Substitutions in a minibinder against an ATP-binding protein

Target, an ATP-binding protein: MKPLTLELLVVPKAVPEVRRAVREHLGGPCPEVQLCVSELLANVINHLGEGTPVTVRLTRTDGGRTRLEVSDPDAYSWLIQRRPGPDDETGRGLLLLDAVALDWGVEQGPGGKTVWCECAL

Starting binder: MKYKFEYGGYEFEFESDKKLSKEEFKELMKKEYDEFKKNYPKLIEMFDDEDDFFEFFLLVYIFVNKN

Predicted structure:
């Protein structure tokens, strides 16, 4: 599978459009990846608002997993709200990722943050 | 049984006395779709239509119940 990169201003209507683009790129059924796309984009809308610029990237890992990345320019909020941890029942706004992804996390960079997940597809 | 879902920071909850067939779950989600559309008219645009909404939450239900 070749990498896919999408750059967009996220709005609710874009979510199904990104789902379709990802499904077409993968060439078949991808329910875990579809759920993760929706969860990650909805999280950006909910916390940063409609019109936030995001980059969606889909790659294949060396271990044969599908890696989905959603990047936004807000490095600050993940330090406060989205740090994964065993102690935070209310801070798990990405509960669906725990159920469907093999692994997921948040990475901070100079231009913002990336929330990523890996699925077996 | 009580099923709890979270999507984009929004919590969804429903109850069932037993494991539901696909058809039974779809009827339940029709009710949830109507409530979601009423309460979140902007976010409903994250789904193309009622069937897209149902398919999404059916998949969530399936994955939650695999554990």
């Amino acid at each position: 599978m070749k990498p896919l990169t999408l750059e967009l201003l996220v709005v609710p209507k874009a979510v199904p459009e990104v789902r379709r683009a990802v499904r077409e790129h993968l060439g078949g059924p991808c329910p875990e990846v579809q759920l993760c796309v929706s969860e990650l984009l909805a999280n950006v809308i909910n916390h940063l608002g409609e019109g936030t610029p995001v980059t969606v990237r889909l790659t294949r890992t060396d271990g044969g997993r599908t890696r989905l990345e959603v990047s936004d320019p807000d490095a600050y909020s993940w330090l406060i709200q989205r740090r994964p941890g065993p102690d935070d029942e209310t801070g798990r706004g990405l509960l669906l990722l725990d159920a469907v992804a093999l692994d997921w996390g948040v990475e901070q960079g100079p231009g913002g943050k990336t929330v990523w997940c890996e699925c077996a597809l | 049984m009580k099923y709890k879902f979270e999507y984009g920071g929004y919590e969804f909850e429903f109850e069932s006395d037993k494991k539901l067939s696909k058809e039974e779950f779809k009827e339940l989600m029709k009710k949830e779709y109507d409530e979601f559309k009423k309460n979140y008219p902007k976010l409903i645009e994250m789904f193309d239509d009622e069937d897209d909404f149902f398919e999404f939450f059916l998949l969530v239900y399936i994955f939650v119940n695999k554990n």

All structures and binding effects described here come from computation, not from measurement.

Problem 1. The starting binder, the first template, has no reliable placement on the target and so no assignable contacts. What does E45Q+F47E, in its second helix and the following loop, do?

Solution. Predicted binding is reduced, and the template stays. The variant also lacks a reliable placement, so contacts offer no explanation.

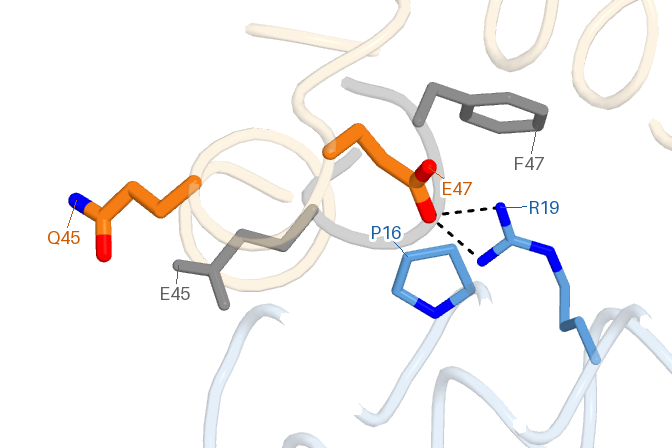
E45Q+F47E near target P16 and R19, with the old binder overlaid on the new pose, old side chains gray, new ones orange and target residues blue. Here and below, any dashes link polar atoms that lie close in one sampled model; only those that persist from model to model count as bonds in the text.

Problem 2. Binder N65, in the third helix, likewise has no assignable contacts. How does N65L fare?

Solution. Predicted affinity rises sharply, and this variant becomes the template. The binder now takes a defined position, yet L65 makes no lasting target contact. The effect may be indirect, since leucine favors helices more than asparagine does.

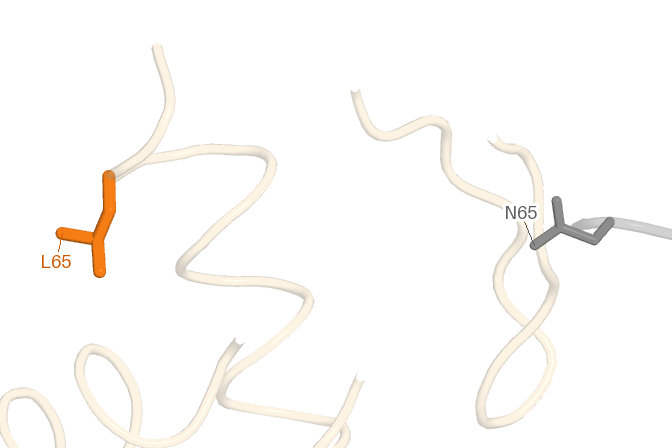
N65L, with the old binder overlaid on the new pose.

Problem 3. Binder M46, in the second helix, lies against target P12, V15, A42 and I45. Loop residue D48 touches target P16 and forms a salt bridge with R20, while third-helix V60 meets target L35 and L96. What follows from M46F+D48E+V60L?

Solution. The modelled interaction gets weaker. The binder shifts, with F46 and L60 keeping their partners and E48 retaining target R20 but leaving P16. The rigid ring or longer acid may fit less well, though neither is tested alone.

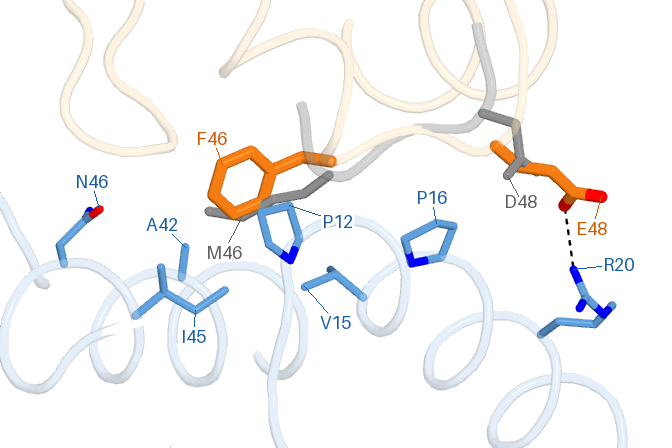
M46F+D48E beside target P12, V15, P16, R20, A42 and I45.

Problem 4. In the binder's loops, Y40 touches target L96, and F47 rests on target R19 with a backbone hydrogen bond to K13. What is the effect of Y40M+F47D?

Solution. The predicted loss is large, and the binder has no reliable placement. Removing both rings may cost packing against the target or within the binder.

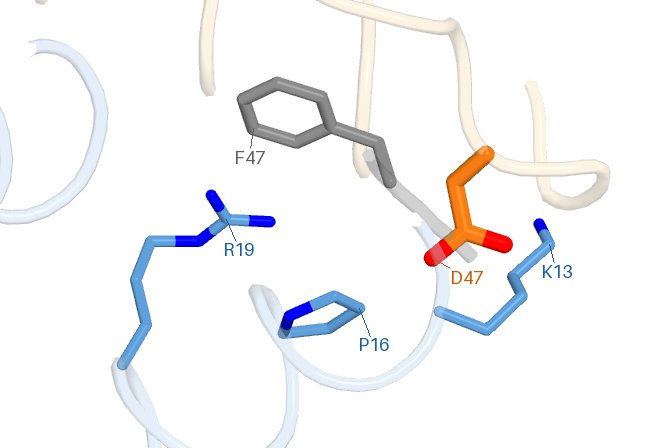
F47D, overlaid on the template's pose, near target K13, P16 and R19.

Problem 5. Binder Y10, in the second strand, touches target P29 and P31. Binder E45 grazes target P12 and K13, and M46 covers the nonpolar patch around target V15. What does Y10F+E45K+M46F do?

Solution. Predicted affinity falls. The binder shifts, F10 has no lasting contact, and K45 meets target P12. F46 covers the patch but loses methionine's backbone hydrogen bond to target R19, which may contribute.

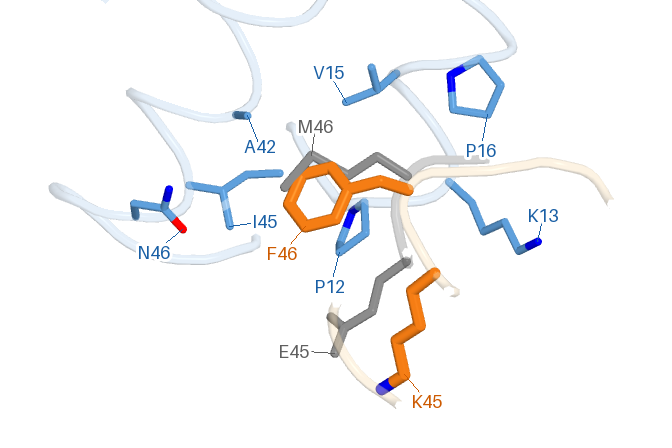
E45K+M46F near target P12, K13, V15, A42 and I45.

Problem 6. On the binder's third helix, F56 touches target L35, S38 and L96, and F63 touches target P31 and E32. Binder Y10 also meets that proline. How does Y10I+F56W+F63W compare?

Solution. Predicted binding is greatly reduced, with no dependable binding position. The tryptophans may be too bulky for this helix face, although the strand substitution could also matter.

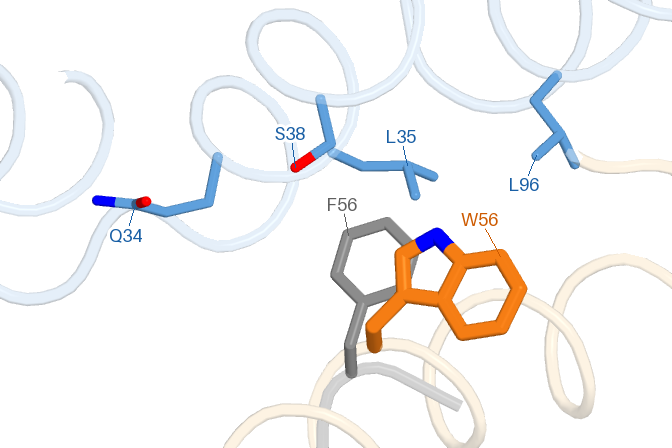
F56W among target Q34, L35, S38 and L96.

Problem 7. Binder D48 contacts target P16 and R20, and third-helix L59 leans on target P31. What happens with D48L+L59V?

Solution. The pair is computed to be strongly unfavorable, and the binder's placement becomes uncertain. Leucine cannot form the salt bridge, and valine is shorter and less suited to a helix, so either could be responsible.

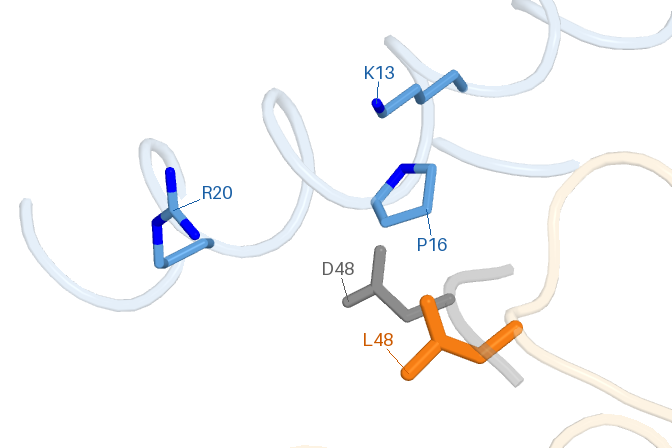
D48L near target K13, P16 and R20.

Problem 8. Binder F63 lies against target P31 and E32. What does F63E do alone?

Solution. It brings a predicted loss. The binder shifts, and E63 touches target L35 and V100 while sitting close to E32. Repulsion between the two acids is a likely cause.

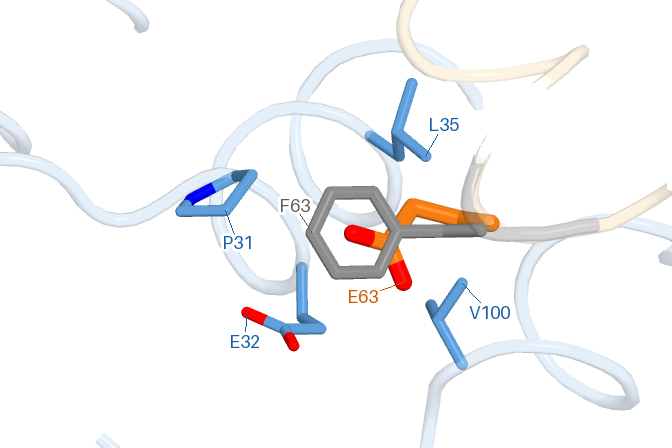
F63E with target P31, E32, L35 and V100.

Problem 9. Binder V60 sits against target L35 and L96. How does V60M fare?

Solution. Predicted affinity falls steeply, and no reliable placement remains. Methionine is also nonpolar, so shape probably matters: its long, flexible chain may suit these leucines less well than a compact, branched one.

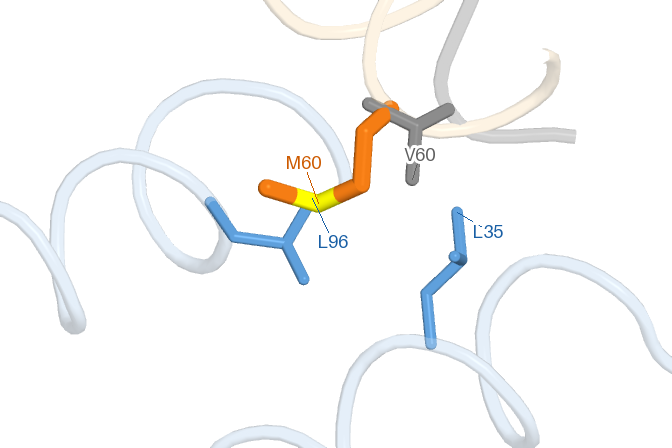
V60M beside target L35 and L96.

Problem 10. Binder M1, at the chain's start, and Y7, in the first strand, have no lasting target contacts, while V60 meets target L35 and L96. What comes of M1P+Y7F+V60L?

Solution. Predicted binding is improved, and this variant becomes the template. P1 makes no lasting contact, and L60 keeps both leucines. The binder shifts, with F7 against target S38, E39 and A42 and G8 forming backbone hydrogen bonds to target E39 and N46. Tyrosine reaches the same patch in variants 5 and 8, so that contact alone does not explain the gain. The hydrogen bonds or fuller packing by L60 may help.

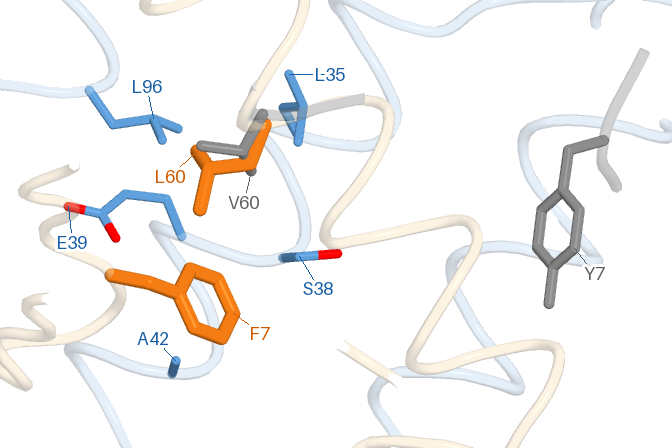
Y7F+V60L with target L35, S38, E39, A42 and L96.

Problem 11. Binder L59 and F63 now both touch target P31 and L35, and F63 also meets target E32. What does L59N+F63V do?

Solution. The modelled interaction gets stronger, and both substitutions join the template. N59 keeps target P31, and V63 touches target E32 and V100. Binder E6 gains a hydrogen bond to the backbone of target L96, though it also nears the acidic E39. The smaller side chains may let the binder settle better, but their separate effects are unknown.

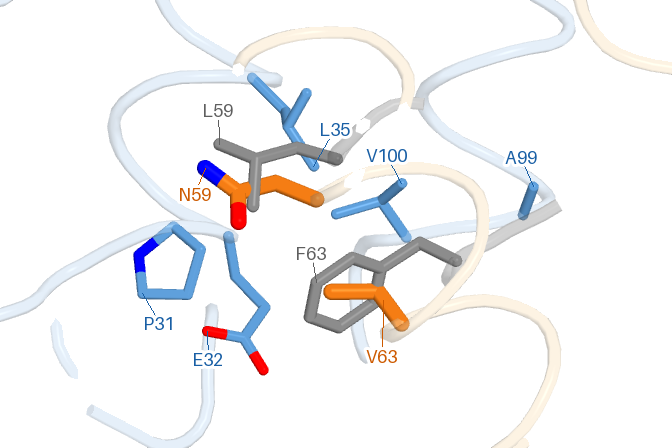
L59N+F63V near target P31, E32, L35, A99 and V100.

Problem 12. Binder K42, in the second helix, touches target P12 and I45. Binder E45 meets target P12 near the like-charged E50, and D48 pairs with target R20. What follows from K42D+E45Q+D48A?

Solution. Predicted binding is reduced. D42 loses steady contact, Q45 keeps target P12, and A48 keeps target P16 without the salt bridge. These losses probably outweigh any relief of repulsion.

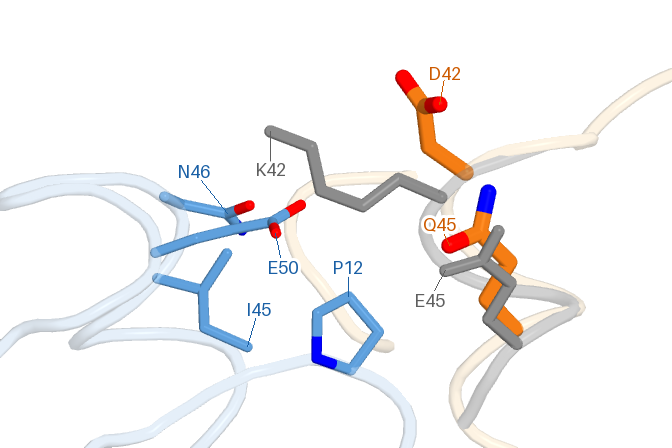
K42D+E45Q near target P12, I45, N46 and E50.

Problem 13. Binder E6, in the first strand, touches target G93 and L95, bonds to the L96 backbone and lies near E39. Binder M46 covers the patch around target V15. How does E6T+M46F compare?

Solution. The modelled interaction gets much weaker. T6 keeps target L95 and the hydrogen bond but leaves G93, while binder F46 and K42 both lose target I45. Poorer packing may outweigh removal of the like charge.

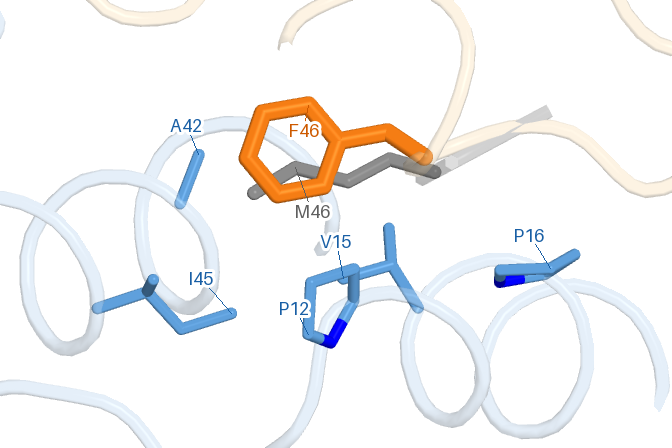
M46F among target P12, V15, P16, A42 and I45.

Problem 14. Binder M46 occupies that same patch, D48 contacts target P16 and R20, and L60 meets target L35 and L96. What is the effect of M46W+D48E+L60W?

Solution. A large predicted loss follows. All three positions keep their partners, so their contacts do not explain it. Binder E6 loses its hold on target L95 and L96, suggesting that added bulk disturbs the fit elsewhere.

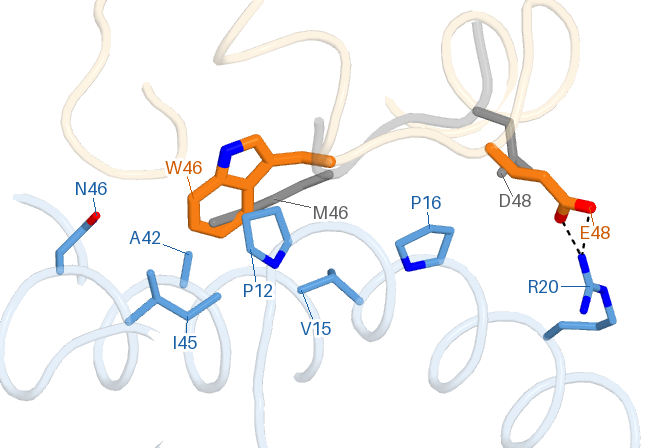
M46W+D48E beside target P12, V15, P16, R20, A42 and I45.

Problem 15. Binder G8, in a loop, makes backbone hydrogen bonds to target E39 and N46, and D48 pairs with target R20. What does G8A+D48A do?

Solution. It is computed to be unfavorable. A8 keeps the hydrogen bonds, but the salt bridge disappears and binder F7 leaves target A42. The missing charge or a loop strained by alanine could be responsible.

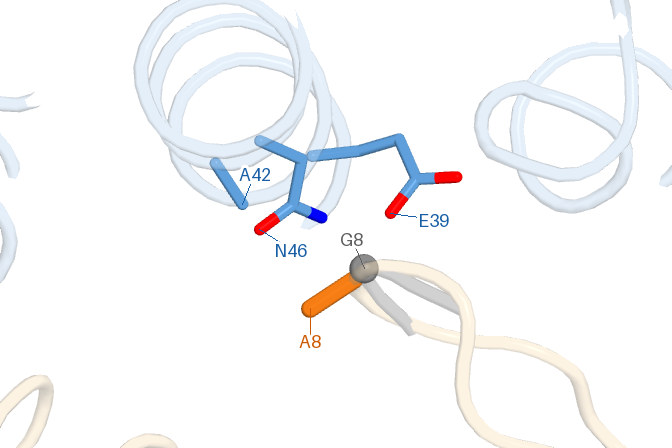
G8A near target E39, A42 and N46.

Problem 16. Binder E45 touches target P12 near E50, and M46 lies against target P12, V15, A42 and I45. How does E45K+M46F fare?

Solution. Predicted affinity falls. Both positions keep their packing partners, but K45 gains no salt bridge, and binder F7, K42 and L60 lose some packing. Every variant with a ring at position 46 fares worse, which suggests a poor fit, although other substitutions always accompany it.

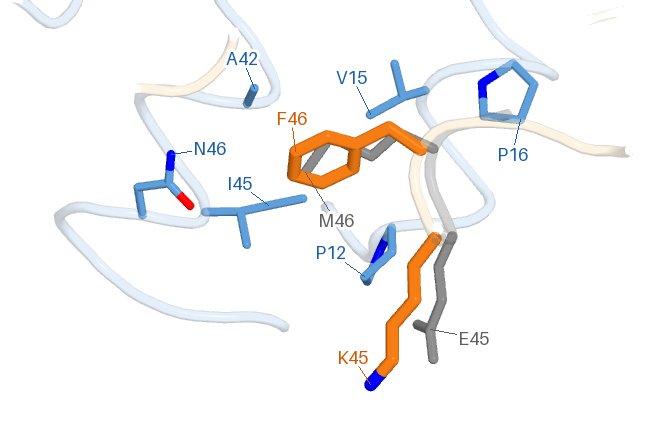
E45K+M46F near target P12, V15, A42 and I45.

The best design overall is variant 11, which carries M1P+Y7F+L59N+V60L+F63V+N65L: PKYKFEFGGYEFEFESDKKLSKEEFKELMKKEYDEFKKNYPKLIEMFDDEDDFFEFFLNLYIVVLKN

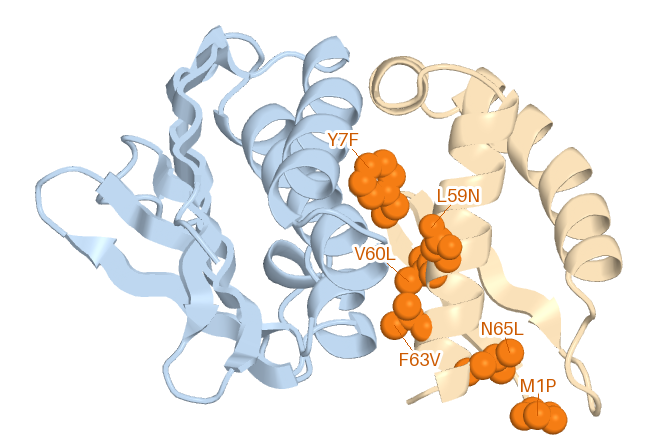
The whole final complex, with the target pale blue, the binder pale orange and side chains that differ from the start as orange spheres.

The predictions favor a binder that covers the target's nonpolar patches without excess bulk. Flexible M46 lies against target P12, V15, A42 and I45, while F56 and branched L60 meet target L35 and L96. Aromatic F7 rests by target S38 and A42, with the G8 backbone bonding to target E39 and N46. Acidic D48 and D52 pair with target R20 and R19, respectively. The smaller N59 and V63 are favored as a pair, and L65 brings a large predicted gain without steady target contact.

The predictions most directly disfavor methionine at binder position 60 and glutamate at 63, near target E32. With less certainty, because the substitutions come in groups, they also disfavor rings at 46, tryptophan along the third helix, an acid in place of F47, and replacement of D48.